A phenylalanine on a helix near the N-terminus is the landmark of this site on a bacterial RNA polymerase sigma-70 ECF-like HTH domain-containing protein. The binder is a nanobody, numbered sequentially along its chain. All structures and binding effects described here come from computation, not measurement.

Target sequence: MDIGNRKHLFTTAAKLMRQVLVDRARAQTRDKRGGGQWQRVDLVEALGLPIEQDVELLDLDRALAELGELDERMATMVELRYFVGLEVGEVASLMEIDERTVYRDWAMARAWLKQRLA

Starting nanobody: QVQLQESGGGLVQAGGSLRLSCAASGTINNILLMGWYRQAPGKEREFVATIVLGVVPIYADSVKGRFTISRDNAKNTVYLQMNSLKPEDTAVYYCAVILRSGNLDPYWGQGTQVTVSS

The predicted pose of the binder on its target:
Amino acid sequence: MDIGNRKHLFTTAAKLMRQVLVDRARAQTRDKRGGGQWQRVDLVEALGLPIEQDVELLDLDRALAELGELDERMATMVELRYFVGLEVGEVASLMEIDERTVYRDWAMARAWLKQRLA
Amino acid sequence: QVQLQESGGGLVQAGGSLRLSCAASGTINNILLMGWYRQAPGKEREFVATIVLGVVPIYADSVKGRFTISRDNAKNTVYLQMNSLKPEDTAVYYCAVILRSGNLDPYWGQGTQVTVSS
Repeated sequence: MDIGNRKHLFTTAAKLMRQVLVDRARAQTRDKRGGGQWQRVDLVEALGLPIEQDVELLDLDRALAELGELDERMATMVELRYFVGLEVGEVASLMEIDERTVYRDWAMARAWLKQRLA
Repeated sequence: QVQLQESGGGLVQAGGSLRLSCAASGTINNILLMGWYRQAPGKEREFVATIVLGVVPIYADSVKGRFTISRDNAKNTVYLQMNSLKPEDTAVYYCAVILRSGNLDPYWGQGTQVTVSS
């Protein structure tokens, strides 16, 4: 493995961050110590969801698993954008595709997720 | 410009421990990845460990359970604690940094020698 296999490193990091945040959310829900509020702010910023909608991280996790079954590339791109915070140009560079393809896939993924989480 | 200052290498008996440090300075904005690679004589440089966003550690299988990576975000410094060292860990260890820059190309340190005697 070399540094040029950055796609593997960053996609692994996104998955691990997702797992850490999901585990934290489940622990907070079980303990009732204040689950979900920071997740809603993060989702609004990352996904462009309306601030009035309550989007729980656990609901997003379920929706992403479903998206991954339908389109693995789109699910990976959402994970990179949301859990690592990569910008369009960075995703394009990492995945070796042009930015127009990333914008298109991102728009499709957001539309799918918005419908699924509404 | 980014400068990477590595330290902590040396000679150690098998079973021993060393701690490597790498401080990043210069024109630094958001660091996405800091990590360690190594190169033994006659071999290609290989991945050892990285910490993504200062939060997500990822390890090569050959070092899991023996090495621990950590980062001091305030100092832009990454550490590699190497325990239970083996002769096959002998290599020049290189610090690598990826900044948020759109193309994700790494900056490399000059390396520090680690020698593990049997």

At the start, the nanobody's Leu32 and Leu33 in CDR1 and Ile98 in CDR3 gather around that phenylalanine, target Phe10. CDR2 covers the target's helix from Leu9 to Met17, while CDR3 makes polar contacts with target Arg6, Glu87 and Glu90. Each trial alters the reference, the best design so far, and is judged against it.

Trial 1 makes the CDR3 change Ser101Arg, and the result is a better predicted binder. The serine only grazes target Glu90. The arginine lies against target Glu87, forms a salt bridge with it and hydrogen-bonds to Glu90 through its backbone. Binder Gly102 and Asn103 also gain backbone bonds to Glu90, although Arg100 loses its salt bridge there. A long, positive side chain plausibly suits this acidic patch. The variant becomes the reference.

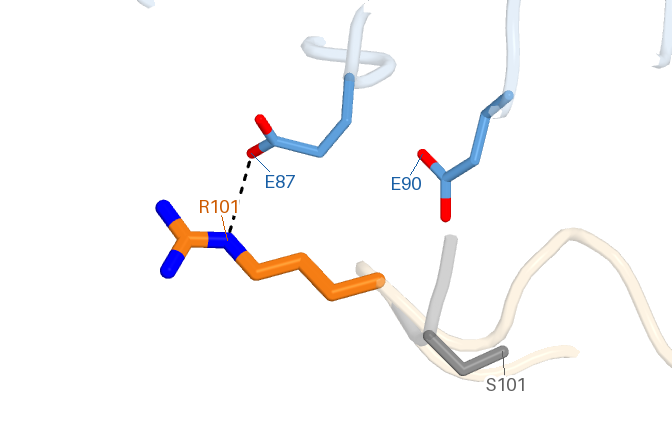
Ser101Arg beside target Glu87 and Glu90, with the old binder laid onto the new pose, the old side chain gray, the new one orange and target residues blue. Throughout, dashed lines are the polar contacts of just the one model drawn; the text counts only contacts that most of the models share.

In trial 2, Ile98Thr in CDR3 is expected to reduce affinity. Isoleucine rests against target Phe10, which the smaller, more polar threonine hardly reaches. Binder Gly102 and Asn103 also lose their backbone bonds to target Glu90. With its neighbours unchanged, the threonine probably leaves the ring less well covered. Ile98 stays.

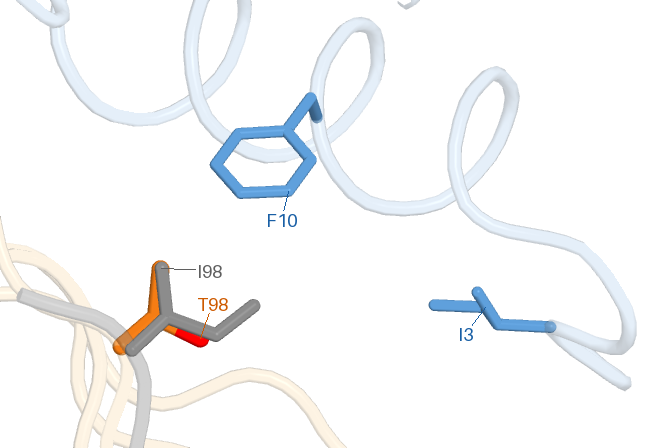
Ile98Thr, with target Ile3 and Phe10.

Trial 3 tests Leu33Phe in CDR1, giving a much poorer predicted binder. The pose shifts, and the new ring meets target Leu9 instead of the Phe10 that the leucine covered. Binder Leu32 comes away from Phe10 too. The larger side chain seems not to fit these surroundings without displacing the nanobody, and the reference stands.

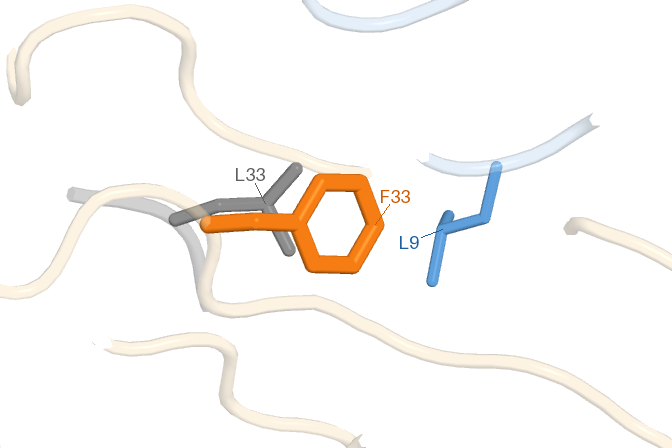
Leu33Phe near target Leu9, with the old binder laid onto the new pose.

Gly102Leu, the CDR3 change in trial 4, is expected to reduce affinity sharply. The glycine's backbone hydrogen bond to target Glu90 disappears, as does that of binder Asn103, and the leucine offers only a glancing contact in return. Glycine may permit a loop shape that presents the backbone to the carboxylate, and it is retained.

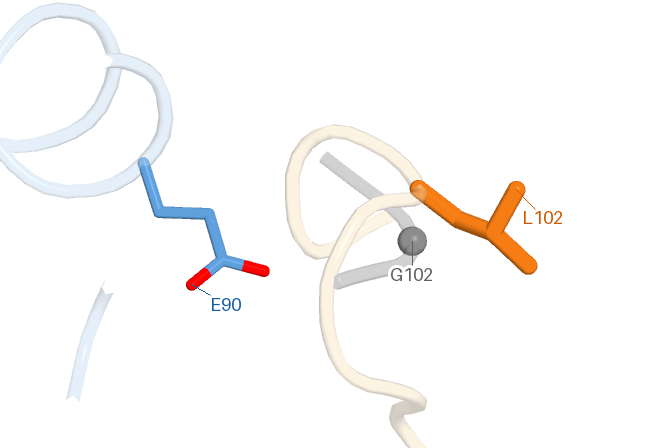
Gly102Leu, with target Glu90.

Trial 5 introduces Thr50Trp in CDR2, and this is a far poorer predicted binder. Tryptophan presses on target Leu9, which threonine only brushes, but the binder's framework Phe47 and CDR2 Ile58 both lose their contact with that leucine. The bulky ring apparently crowds out existing packing. Thr50 remains.

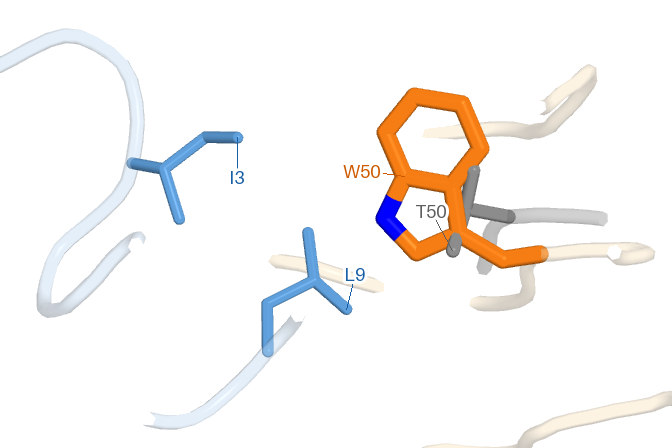
Thr50Trp, with target Ile3 and Leu9.

For trial 6, Leu33Asp + Val52Asp, in CDR1 and CDR2, is expected to reduce affinity greatly. The original side chains sit on target Phe10 and Ala13 respectively, and the variant has no reliable modelled pose. Burying carboxylates against a nonpolar helix face is probably costly, although the two effects cannot be separated. Neither change is kept.

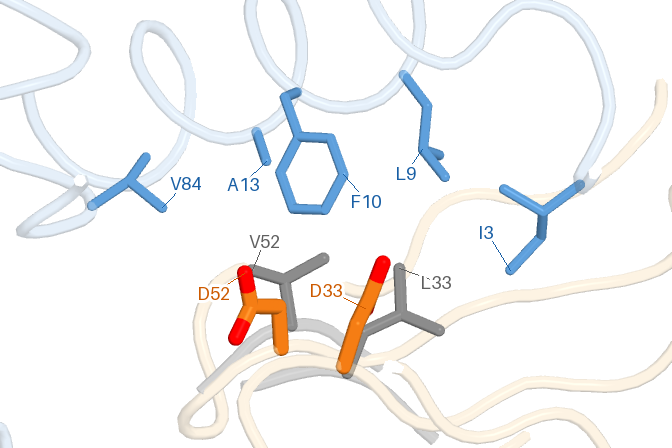
Leu33Asp + Val52Asp laid onto the earlier design's pose, with target Ile3, Leu9, Phe10, Ala13 and Val84.

Trial 7 combines Leu53Val + Arg101Tyr and yields a poorer predicted binder. In CDR2, valine keeps the leucine's contacts with target Met17 and Val84. Tyrosine still lies against target Glu87 and keeps the backbone bond to Glu90, but cannot form the salt bridge. The missing charge is a plausible cause, though the shorter residue at 53 may contribute. The reference is unchanged.

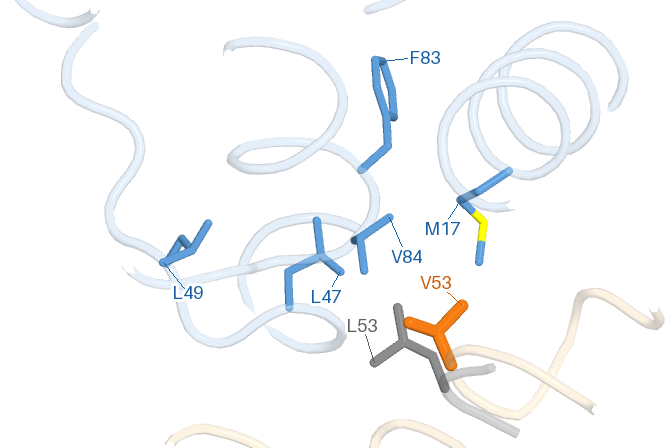
Leu53Val, with target Met17, Leu47, Leu49, Phe83 and Val84.

At the same positions, trial 8 tries Leu53Asn + Arg101Gly, which is expected to reduce affinity. Asparagine trades nonpolar contact with target Met17 and Val84 for a hydrogen bond to the Val84 backbone. Glycine keeps the backbone bond to target Glu90 but gives up Glu87. Binder Val55, Val56 and Ile58 each lose a helix contact as well. Either change could be responsible, and both are dropped.

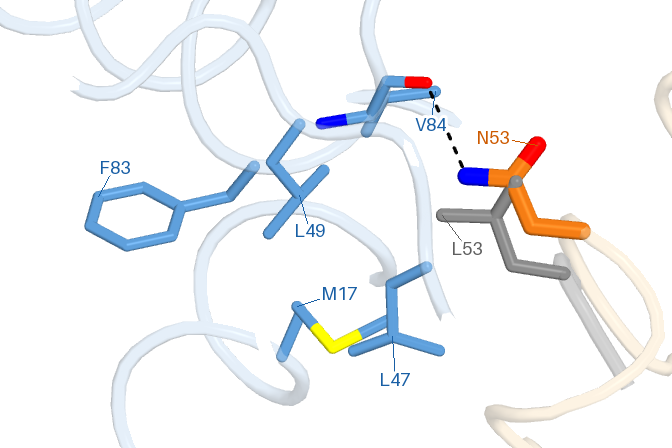
Leu53Asn, with target Met17, Leu47, Leu49, Phe83 and Val84.

With Ile98Lys, trial 9 produces a much poorer predicted binder. The isoleucine's contact with target Phe10 gives way to a complex that cannot be modelled with confidence. A charged amine is probably unwelcome beside the ring, particularly with the target's positive Arg6 nearby. The isoleucine is retained.

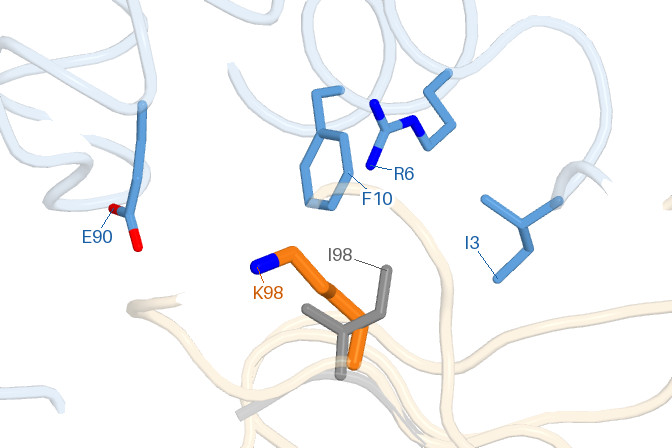
Ile98Lys laid onto the earlier design's pose, with target Ile3, Arg6, Phe10 and Glu90.

In trial 10, the CDR3 change Asn103Ser is expected to reduce affinity substantially. The backbone at this position now bonds to target Arg6 and Ser93 instead of Glu90. Binder Arg100 and Asp105 gain salt bridges, but Leu53 and Val55 leave target Met17. Asparagine may hold CDR3 in a shape that lets CDR2 seat properly, and it stays.

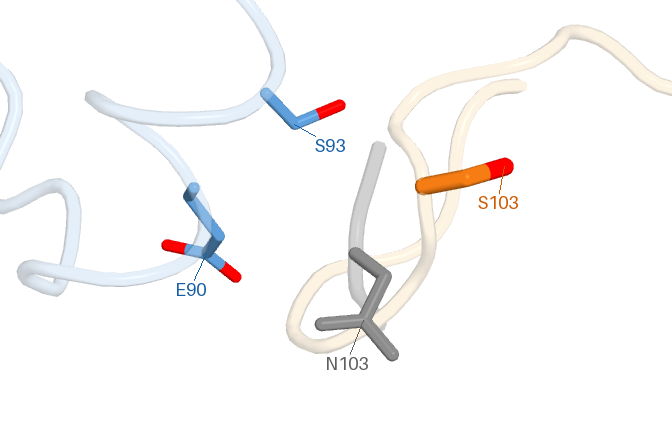
Asn103Ser, with target Glu90 and Ser93.

Trial 11 makes Arg100Val in CDR3, a far poorer predicted binder. In the reference, the arginine has only faint contact with target Leu47, Gly48, Val84 and Glu90, yet no dependable pose emerges with valine. Those contacts do not explain so large an effect, though charge or reach may matter. Arg100 is kept.

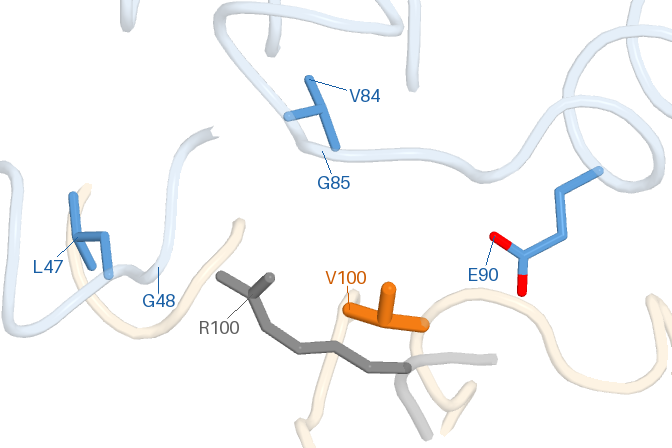
Arg100Val laid onto the earlier design's pose, with target Leu47, Gly48, Val84, Gly85 and Glu90.

Pro57Thr in CDR2, tested in trial 12, is expected to enhance affinity. Both residues merely skim target Leu16, so direct contacts do not account for the gain. Removing proline's backbone constraint might help the neighbouring binder residues settle onto the helix. This design is the new reference.

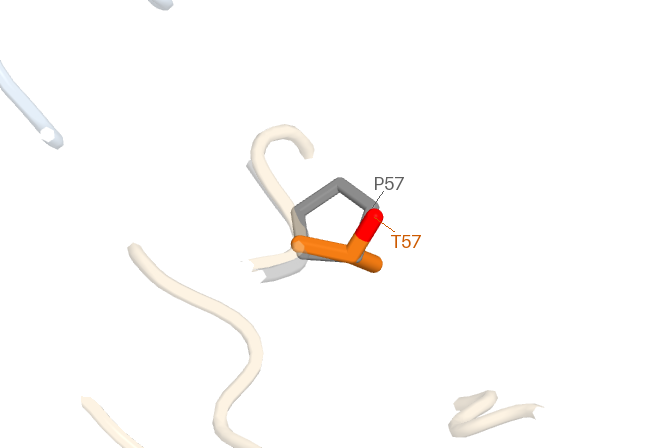
Pro57Thr, with no target residue close enough to be drawn.

Trial 13 pairs Leu53Thr + Leu104Ala, and the variant is a much poorer predicted binder. In the reference, binder Leu53 contacts target Met17, Leu47 and Val84, while Leu104 in CDR3 contacts target Phe10, Glu90 and Leu94. With both shortened, the pose becomes uncertain. Lost nonpolar surface is the likely reason, though the share of each change is unknown. Both leucines stay.

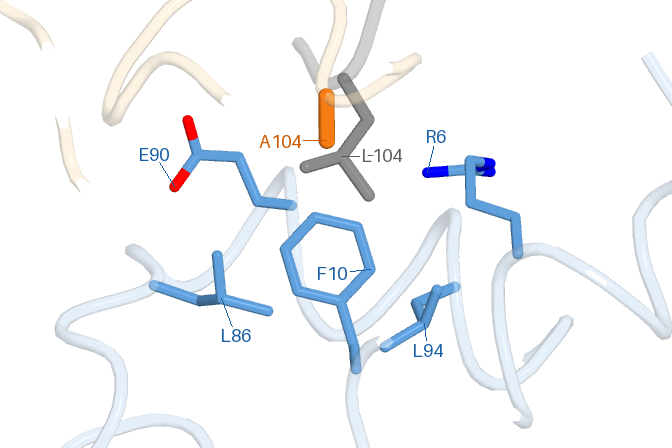
Leu104Ala, with target Arg6, Phe10, Leu86, Glu90 and Leu94.

In trial 14, Leu33Phe + Ile98Thr is expected to enhance affinity. Phenylalanine now spans target Leu9, Phe10 and Ala13, whereas leucine covered only Phe10, and threonine withdraws to the edge of Phe10. Binder Val52 gains target Met17 and Val56 gains Val20, although Val56 loses Leu16 and Ile58 loses Leu9.

Each change alone was unfavorable, so the smaller residue at 98 probably makes room for the larger one at 33. Those single changes were tested before Pro57Thr, however, and that difference may also matter. The pair is carried into the reference.

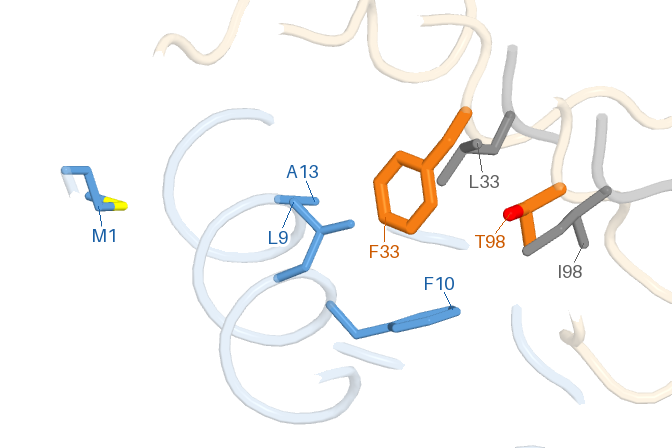
Leu33Phe + Ile98Thr, with target Met1, Leu9, Phe10 and Ala13.

Trial 15 brings Ile58Met to CDR2 and gives a poorer predicted binder. Methionine keeps the contacts with target Thr12, Ala13 and Leu16 but exchanges Ile3 for Leu9. Elsewhere, binder Arg101 loses a salt bridge with target Glu90. The stiffer, branched isoleucine may fit this surface better, and it remains.

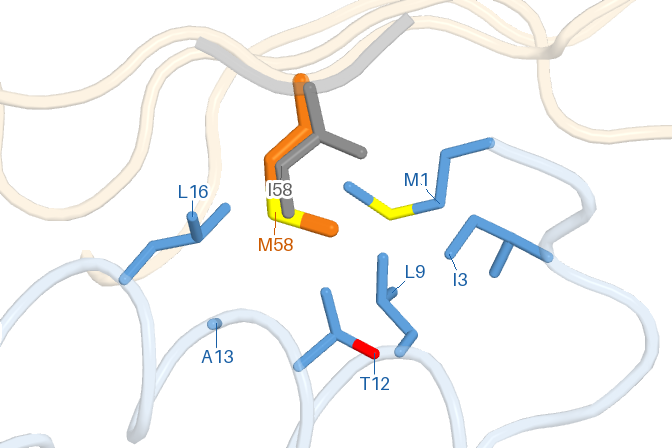
Ile58Met, with target Met1, Ile3, Leu9, Thr12, Ala13 and Leu16.

Thr57Tyr, in trial 16, is expected to leave affinity about the same. Threonine has only a marginal contact with target Leu16, and tyrosine has no consistent target contact at all. This side chain seems to contribute little directly, which fits a backbone explanation for the earlier gain from replacing proline. The reference keeps Thr57.

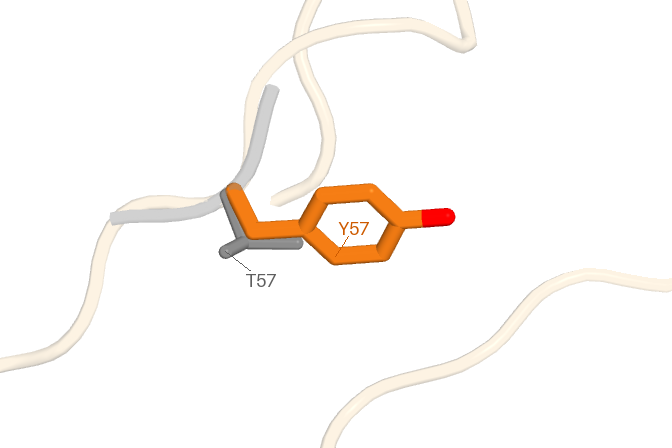
Thr57Tyr, with no target residue near enough to be shown.

Trial 17 applies Thr50Ser + Thr98Ser, making a far poorer predicted binder. Like the threonines, the serines only brush target Leu9 and Phe10 respectively. The losses appear elsewhere: binder Phe33 leaves target Ala13, Val52 leaves Met17 and Val55 leaves Leu47. One or both threonine methyl groups may brace the side chains that do the packing. Neither change is adopted.

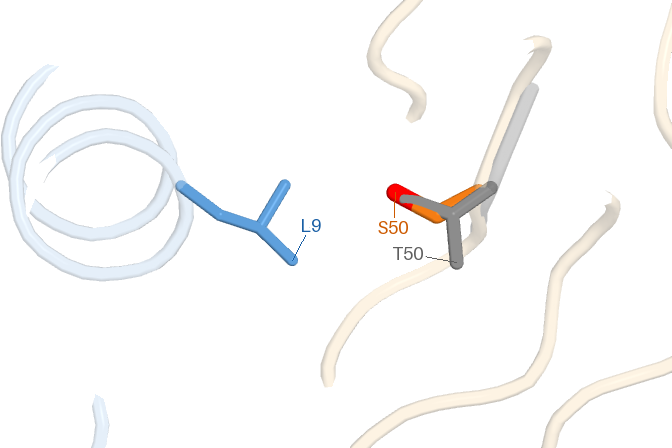
Thr50Ser, with target Leu9.

In trial 18, the CDR1 pair Leu32Ile + Phe33Leu is expected to reduce affinity. Isoleucine retains only slight contact with target Phe10 and Val84, where leucine sat firmly. At 33, leucine holds target Leu9 and Phe10 but misses Ala13. Binder Arg100 and Arg101 also lose hydrogen bonds to the target backbone. Thinner coverage by CDR1 is a likely cause, though neither change is isolated. The reference stands.

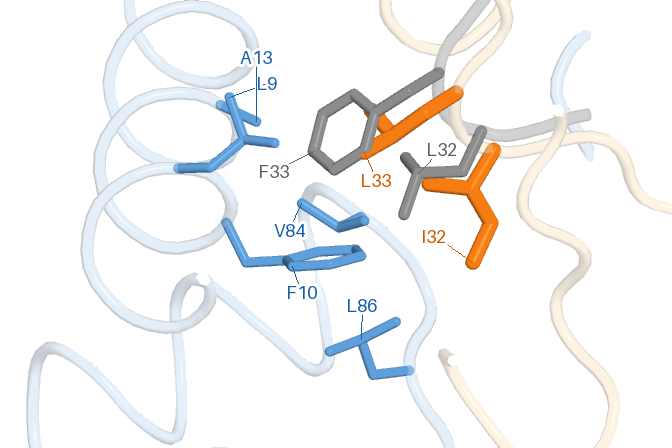
Leu32Ile + Phe33Leu, with target Leu9, Phe10, Ala13, Val84 and Leu86.

The best design overall comes from trial 14 and carries Leu33Phe + Pro57Thr + Ile98Thr + Ser101Arg. It is a far better predicted binder than the start, with a confidently modelled interface.

Final nanobody: QVQLQESGGGLVQAGGSLRLSCAASGTINNILFMGWYRQAPGKEREFVATIVLGVVTIYADSVKGRFTISRDNAKNTVYLQMNSLKPEDTAVYYCAVTLRRGNLDPYWGQGTQVTVSS

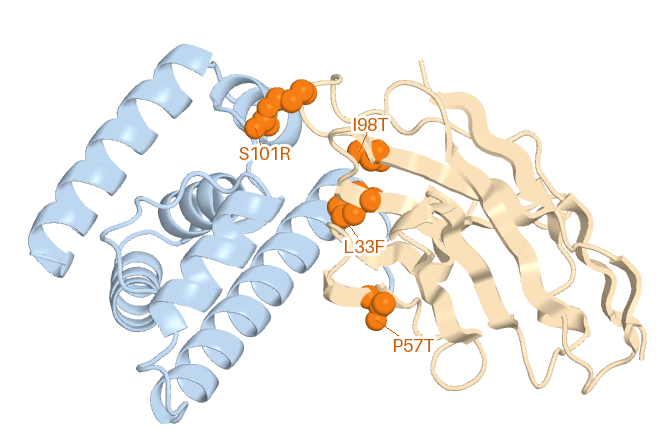
The whole final complex, with the target pale blue, the binder pale orange and side chains that differ from the start as orange spheres.

The predictions favor close nonpolar coverage of the target's helix. Binder Leu32, Phe33 and Leu104 surround target Phe10, while Phe47, Val52, Leu53, Val55, Val56 and Ile58 cover the surface from target Ile3 to Val20. Positions 33 and 98 are best chosen together, with phenylalanine accompanied by threonine. Position 50 does best with threonine, and 57 accepts threonine or tyrosine in place of proline.

At the target's acidic patch, the predictions favor a positive CDR3. Binder Arg101 pairs with target Glu87 and Glu90, Arg100 bonds to the backbone of target Leu47 and Val84, and Gly102 and Asn103 are worth preserving, probably for loop shape. Binder Asp105 adds a salt bridge with target Arg6. The predictions argue against charges facing the nonpolar helix, bulk at 50 or 102, shortening Leu53 and Leu104 together, and any new contact that displaces the packing already in place.